Mutating a minibinder against an HTH arsR-type domain-containing protein

The target is an HTH arsR-type domain-containing protein from the Terrabacteria group.

Target sequence: MSKVTSVEFAKALADETRQKIMQACCCRGRAVNELVEEMGVSQPTVSHHLAILKEAGLVDVRHEGKQTFYTLNQSRMVACCGQLMVTFAPQEKATAAVSKVVA

Starting minibinder: SEEEAEEIVKMFKIMAAILKILQPMIGPDPEDEKELDEFLDLLAELAKNPDDEELREELRQKFKNIFPKLLIKAIAKLKKQKKKQ

In silico complex, binder last:
Amino acid sequence: MSKVTSVEFAKALADETRQKIMQACCCRGRAVNELVEEMGVSQPTVSHHLAILKEAGLVDVRHEGKQTFYTLNQSRMVACCGQLMVTFAPQEKATAAVSKVVA
Amino acid sequence: SEEEAEEIVKMFKIMAAILKILQPMIGPDPEDEKELDEFLDLLAELAKNPDDEELREELRQKFKNIFPKLLIKAIAKLKKQKKKQ
Repeated sequence: MSKVTSVEFAKALADETRQKIMQACCCRGRAVNELVEEMGVSQPTVSHHLAILKEAGLVDVRHEGKQTFYTLNQSRMVACCGQLMVTFAPQEKATAAVSKVVA
Repeated sequence: SEEEAEEIVKMFKIMAAILKILQPMIGPDPEDEKELDEFLDLLAELAKNPDDEELREELRQKFKNIFPKLLIKAIAKLKKQKKKQ
């Protein structure tokens, strides 16, 4: 899979609803109807944001029967965070430590 | 300006979101949870006084300490999970 640029990652996080979706999906699969209920917005709005996150590689999709489940791609999240540190804080001592572990 | 202050608060909210996503990936740790709560409390104060430069700097310094620590822990956890598979 191609890398998501730091700009694309920042854009994915720039929307408050997408931030909440990522939090909700961090650690287990979530059905679309669960996310609609929790976010308090329309299903087309949730589906739009999920498409953006999927295109960015930040969520994985799983189909089980009639339901679709989304889970945060934890490895991708961590890689994007590491790339963000390298891009915007290259001189920090902590960035060097992260670069060793991510690379 | 009022628009600039709103963008700065939005930036710190994105920073908070990153921490809120990373922390659960690592698992429960009272010290990490306390540090995140302190960051969120300061952000709530900044939202009331968006032009407070001392609060902005304090938030920057806390993020600088918290974020790399959580990220390194998350990386280590993911590597451990992959070895078990």

All structures and changes in binding described here were computed by a model, not measured.

1. The first variant combined A17G and I18S in binder helix 1 with F67W and P68F in helix 3. Ala17 had rested on target Gln19, Ile18 on Leu13, Phe67 on Cys81 and Met85, and Pro68 on Met85 and Ala94. Computed binding fell sharply. The new aromatic rings added target Leu84 and Val98, but Gly17 and Ser18 only grazed the surface. Glycine and serine favor helices poorly, which may have outweighed the added packing.

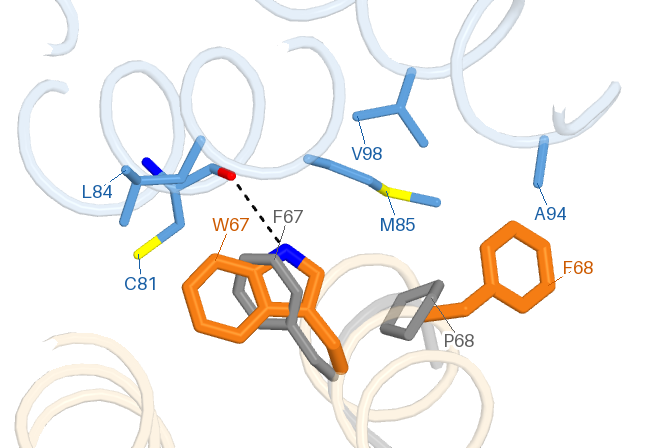
F67W and P68F beside target Cys81, Leu84, Met85, Ala94 and Val98, with old side chains gray, new ones orange and target residues blue. Each close-up shows one of several predicted models, with close polar atoms joined by dashes; the text goes by what most predictions agree on, which may be fewer bonds.

2. K20H in helix 1 came with K64N, I75Y and L78M in helix 3. Lys20 had touched target Gln23, Lys64 had formed a salt bridge with Glu92, Ile75 had met Val78, Val101 and Val102, and Leu78 had met Gln74 and Val78. The variant was predicted to bind much more weakly. His20 kept its partner, but Asn64 found no steady contact, Tyr75 lost target Val102, and Met78 traded Val78 for Ser75. These losses together may explain the decline.

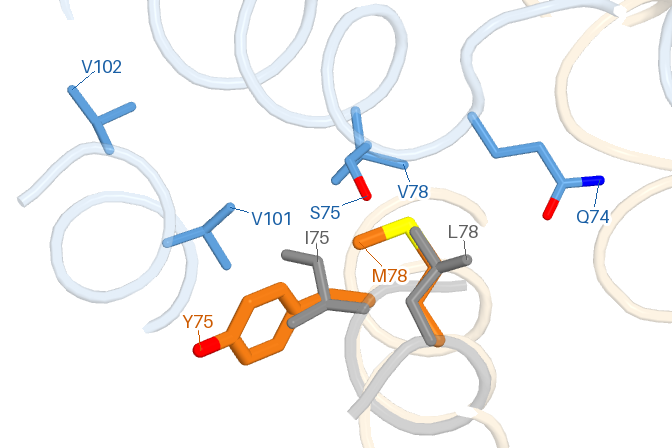
I75Y and L78M near target Gln74, Ser75, Val78, Val101 and Val102.

3. Next came I14L and I21L in helix 1, with I75V and K82W in helix 3. Ile14 had lain against target Leu13 and Ala14, Ile21 against Met22, Gln23 and Met77, and Ile75 against the three valines, while Lys82 had brushed Ser75. The modelled interaction became far weaker. Leu21 and Trp82 kept much the same contacts, but Leu14 retained only target Leu13 and Val75 only Val101. Even conservative replacements apparently loosened the fit.

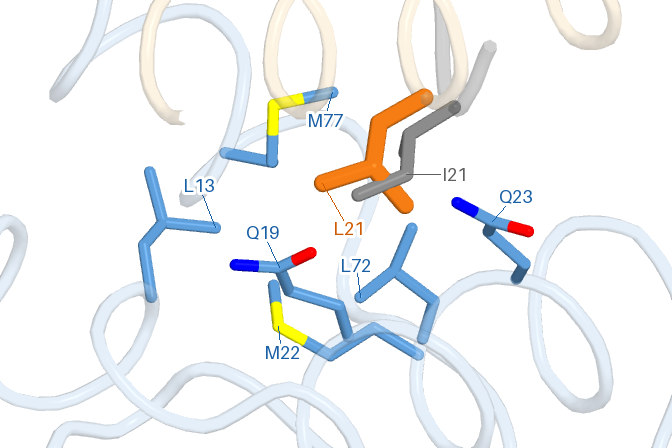
I21L among target Leu13, Gln19, Met22, Gln23 and Met77.

4. I14Y and I21Y replaced the helix 1 isoleucines facing target Leu13 and Ala14, and Met22, Gln23 and Met77, respectively. Predicted binding was greatly reduced. The model could not place the binder reliably, so the new contacts were unknown. One or both tyrosines may have been too bulky.

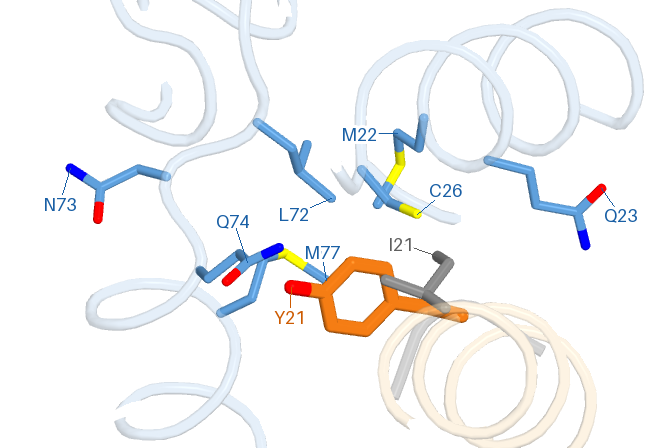
I21Y with target Met22, Gln23, Cys26 and Met77.

5. I18A in helix 1 was joined by L71I, I72L and I75K in helix 3. Ile18 had touched target Leu13; Leu71 had covered Val78, Cys81, Met85 and Val98; Ile72 had met Val98; and Ile75 had met Val78, Val101 and Val102. Computed binding went up, and this variant became the working design. Ala18 made only glancing contacts, Ile71 kept target Cys81 and Val98, and Leu72 added Val101. Lys75 lay against target Val78 and Val101, presumably using the hydrocarbon part of its side chain. Several contacts disappeared, so the gain had no obvious source, and no single mutation could be credited.

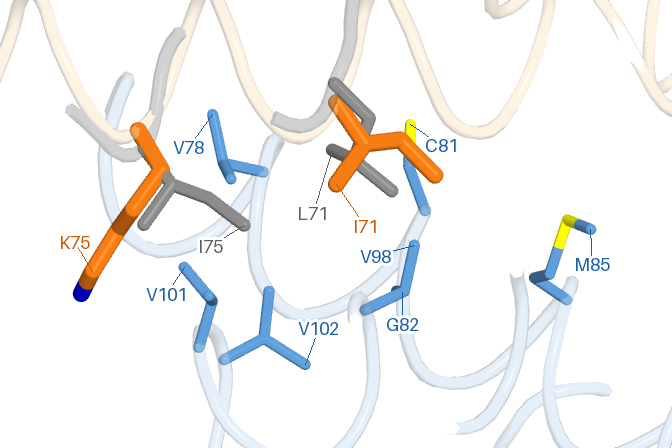
L71I and I75K beside target Val78, Cys81, Met85, Val98, Val101 and Val102.

6. M11Q and L22A changed helix 1, where Met11 had touched target Phe88 and Leu22 had covered Cys81. The modelled interaction got weaker. Gln11 still reached target Phe88, but Ala22 merely skimmed Met77, and binder Lys75 lost target Val78. A more polar group beside the ring and a shorter side chain near the cysteine probably buried less nonpolar surface.

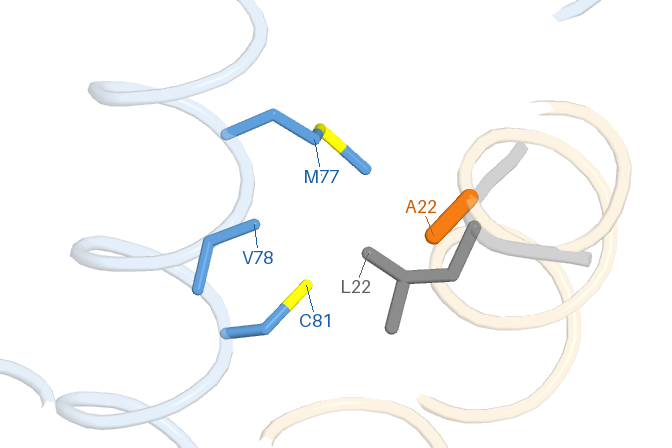
L22A near target Met77, Val78 and Cys81.

7. M25S in helix 1 was paired with K75V in helix 3. Met25 had leaned on target Gln74, and Lys75 on Val78 and Val101. This variant was predicted to bind far worse. Ser25 formed a hydrogen bond with target Gln74, while Val75 reached only Val101, as in variant 3. Binder Leu22 also lost target Cys81, and binder Phe67 lost Met85. The new bond and some packing gained elsewhere apparently failed to compensate.

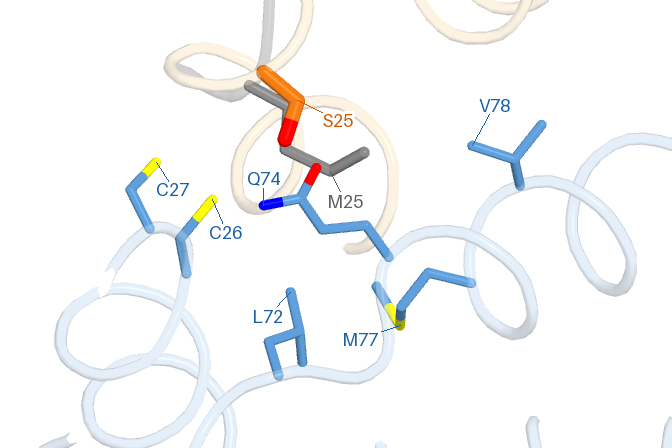
M25S with target Cys26, Gln74, Met77 and Val78.

8. M15F altered a helix 1 residue touching target Phe88, and K64L replaced the helix 3 lysine that formed a salt bridge with Glu92. Predicted binding improved, and both mutations entered the working design. Phe15 reached target Leu84 as well as Phe88. Leu64 lay against target Glu92, which now formed a salt bridge with binder Arg60. The pair plausibly extended the nonpolar packing while preserving a charge partner, although neither mutation was tested alone.

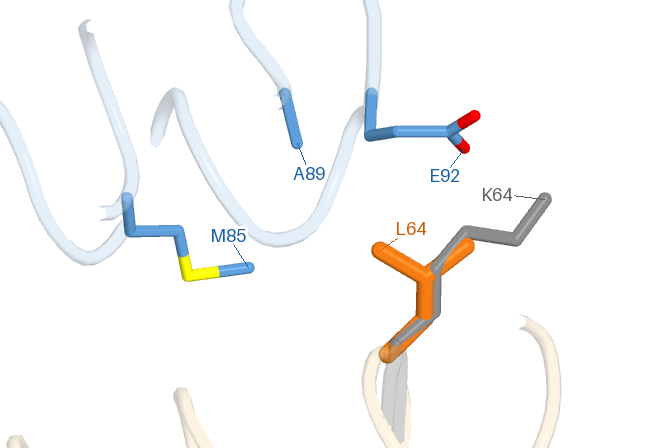
K64L beside target Met85, Ala89 and Glu92.

9. I14V, A17L, A18G and K20R all lay in helix 1. Ile14 had touched target Ala10 and Leu13, and Ala17 had touched Gln19; Ala18 had grazed Leu13, Met77 and Cys81, and Lys20 had grazed Gln23. Computed binding went down steeply. Val14 exchanged target Leu13 for Phe9, Leu17 stayed on Gln19, Gly18 made little contact, and Arg20 gained a backbone hydrogen bond with Gln23. Binder Leu22 and Phe67 both lost target Cys81, suggesting that the helices had shifted unfavorably.

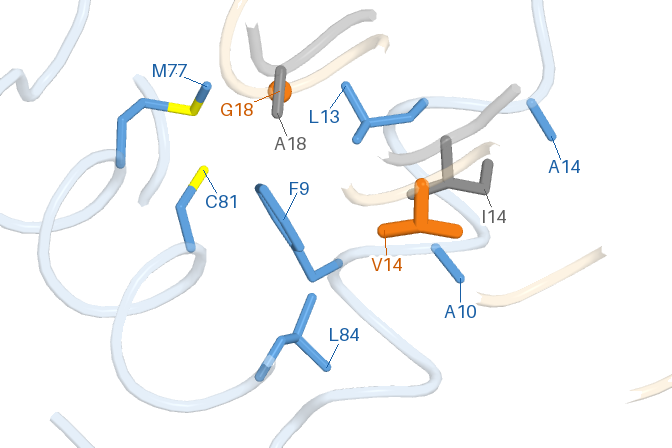
I14V and A18G near target Phe9, Ala10, Leu13, Met77 and Cys81.

10. F15Y and M25L in helix 1 accompanied I71P and L78A in helix 3. Phe15 had met target Leu84 and Phe88, Met25 had met Gln74, Ile71 had met Cys81 and Val98, and Leu78 had met Gln74, Ser75 and Val78. The modelled interaction was much weaker, and no trustworthy arrangement of the complex emerged. Proline lacks the backbone NH needed for helical hydrogen bonding, making Pro71 a plausible but unproven cause.

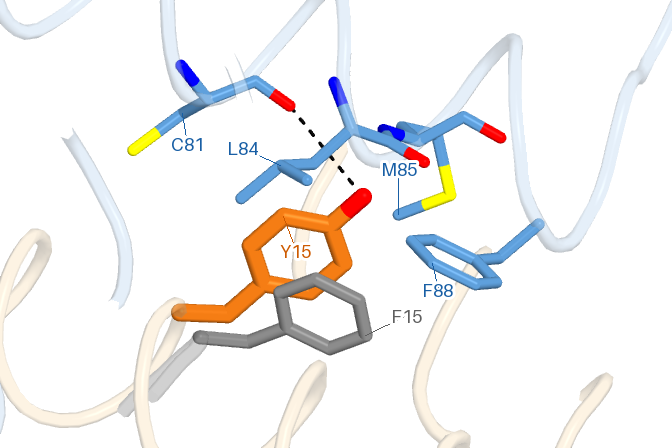
F15Y with target Cys81, Leu84, Met85 and Phe88.

11. I21W and L22I in helix 1 were combined with F63L and A74L in helix 3. Ile21 had sat against target Met22 and Met77, and Leu22 against Cys81; Phe63 and Ala74 had only brushed Ala89 and Val78, respectively. Predicted binding was strongly reduced. Yet Trp21 added target Leu72, Ile22 kept Cys81, Leu63 reached Phe88, and Leu74 settled against Val78. The contacts did not explain the result, though the large tryptophan may have strained the fit.

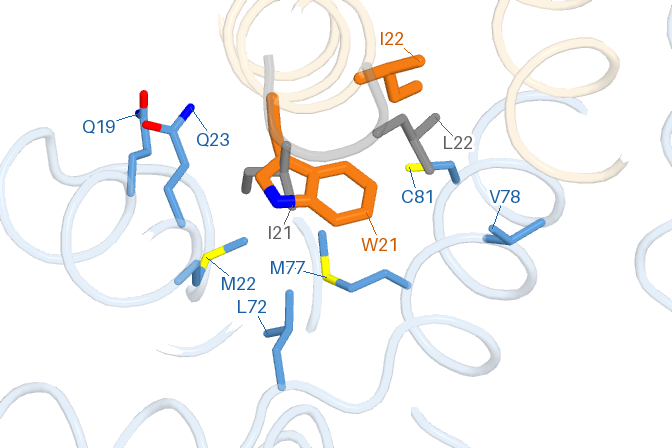
I21W and L22I among target Met22, Leu72, Met77, Val78 and Cys81.

12. This variant carried A17S, L22F and P24S in helix 1 and P68K in helix 3. The original residues had touched target Gln19, Cys81, Cys26, and Met85 with Ala94, respectively. It was predicted to bind far more weakly. Ser17 hydrogen-bonded to target Gln19, Phe22 added Met77 and Val78, Ser24 kept Cys26, and Lys68 traded Met85 for Val98. Binder Lys75 and Leu78 both lost target Val78, perhaps because the larger Phe22 displaced helix 3.

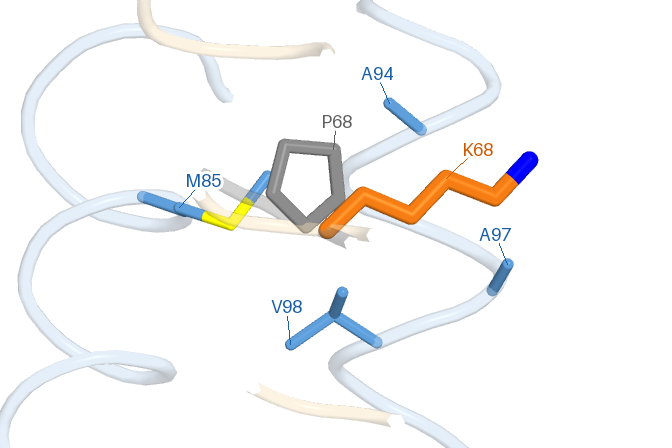
P68K near target Met85, Ala94, Ala97 and Val98.

13. M11V changed the helix 1 methionine on target Phe88, and L78H changed the helix 3 leucine spanning Gln74, Ser75 and Val78. Computed binding went down. Val11 still touched target Phe88, but His78 retained only Ser75. Its polar ring was probably a poorer partner for target Val78 than leucine had been.

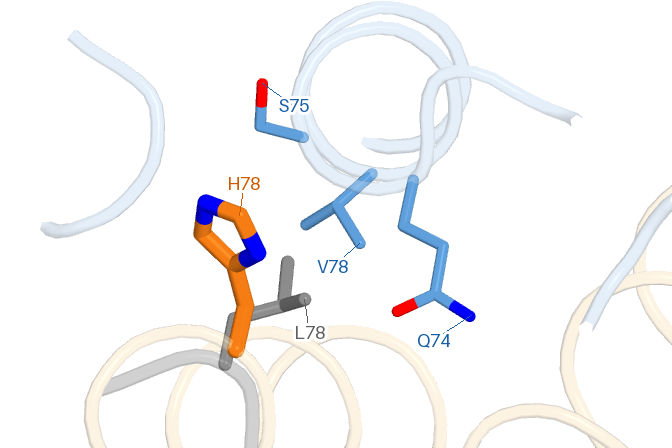
L78H beside target Gln74, Ser75 and Val78.

14. I14F and M25L replaced helix 1 residues that had rested on target Ala10 and Leu13, and on Gln74, respectively. The variant was predicted to bind worse. Both positions kept their partners, with Phe14 adding target Ala14 and Leu25 adding Cys26. The contacts thus offered no explanation; touching more residues need not mean fitting them better.

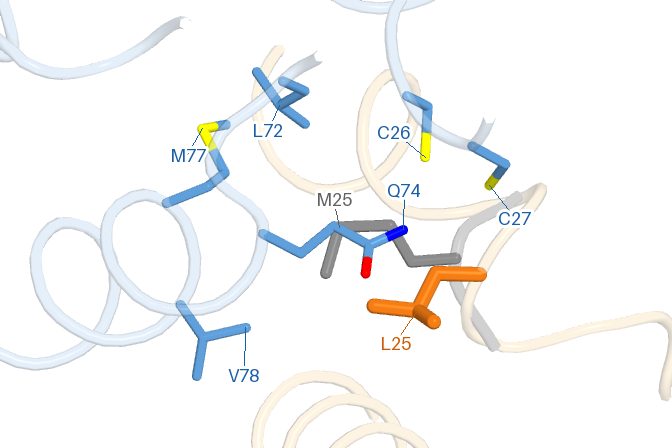
M25L with target Cys26, Cys27, Gln74 and Met77.

15. I14A and A18S lay a turn apart in helix 1, where Ile14 had met target Ala10 and Leu13, and Ala18 had skimmed Leu13, Met77 and Cys81. The modelled interaction weakened greatly. Ala14 kept only target Ala10, Ser18 touched Phe9, and binder Leu22 lost target Cys81. As in variant 9, a smaller residue at position 14 apparently left target Leu13 poorly covered.

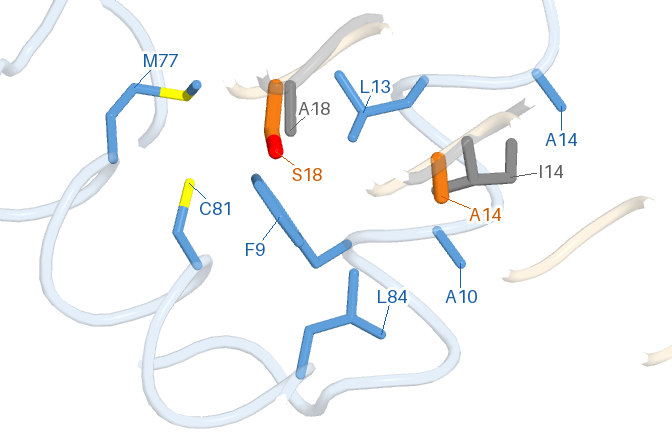
I14A and A18S near target Phe9, Ala10, Leu13, Met77 and Cys81.

16. I21P changed the helix 1 residue on target Met22 and Met77, and L64V shortened the helix 3 residue on Glu92. Predicted binding was much reduced. Both positions kept their partners and Pro21 added target Gln23, but binder Ile14 moved from target Leu13 to Leu84. The proline may have distorted helix 1.

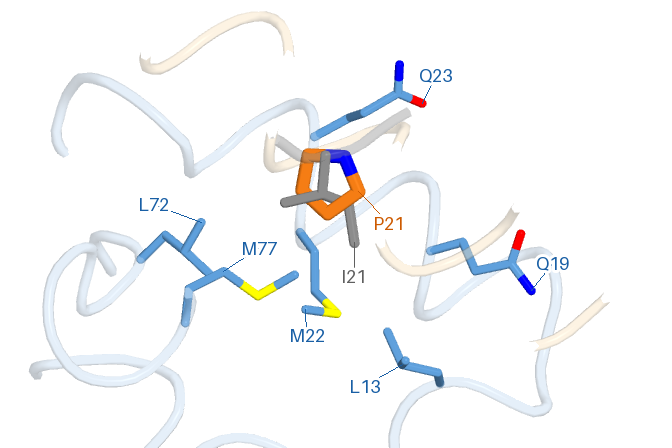
I21P among target Leu13, Gln19, Met22, Gln23 and Met77.

Variant 8 was the best design overall, carrying M15F, I18A, K64L, L71I, I72L and I75K. It was predicted to bind more tightly than the starting design, with a confidently modelled interface.

Final sequence: SEEEAEEIVKMFKIFAAALKILQPMIGPDPEDEKELDEFLDLLAELAKNPDDEELREELRQKFLNIFPKLILKAKAKLKKQKKKQ

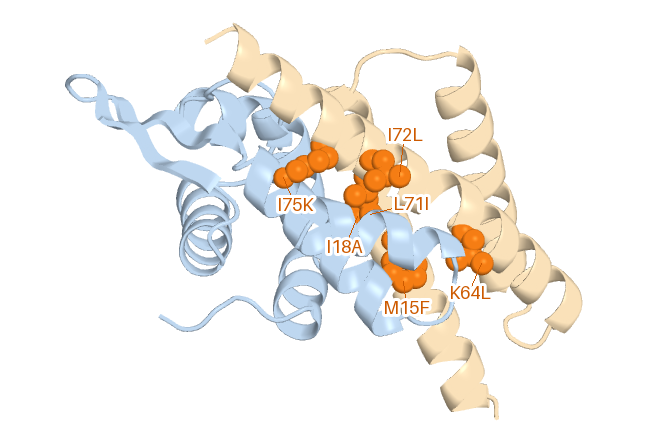
The final complex, with the target pale blue, the binder pale orange and the side chains that differ from the start as orange spheres.

The predictions favor a largely nonpolar face spread across two binder helices, although the grouped mutations leave individual preferences tentative. In helix 1, they favor isoleucine at 14 against target Ala10 and Leu13, and at 21 against Met22 and Met77; every variant replacing either fared worse. Met11 and Phe15 cover target Phe88, Leu22 covers Cys81, and Pro24 and Met25 meet Cys26 and Gln74. Alanine suffices at binder positions 17 and 18.

In helix 3, the predictions favor Phe67, Pro68, Ile71 and Leu72 over the target patch around Cys81, Met85, Ala94 and Val98. They also favor a lysine at 75 long enough to span target Val78 and Val101, a leucine at 78 against Val78, and Arg60 with Leu64 beside target Glu92. They argue against aromatic or smaller residues at binder positions 14 and 21, new glycines or prolines within the helices, and trading nonpolar packing for an isolated hydrogen bond.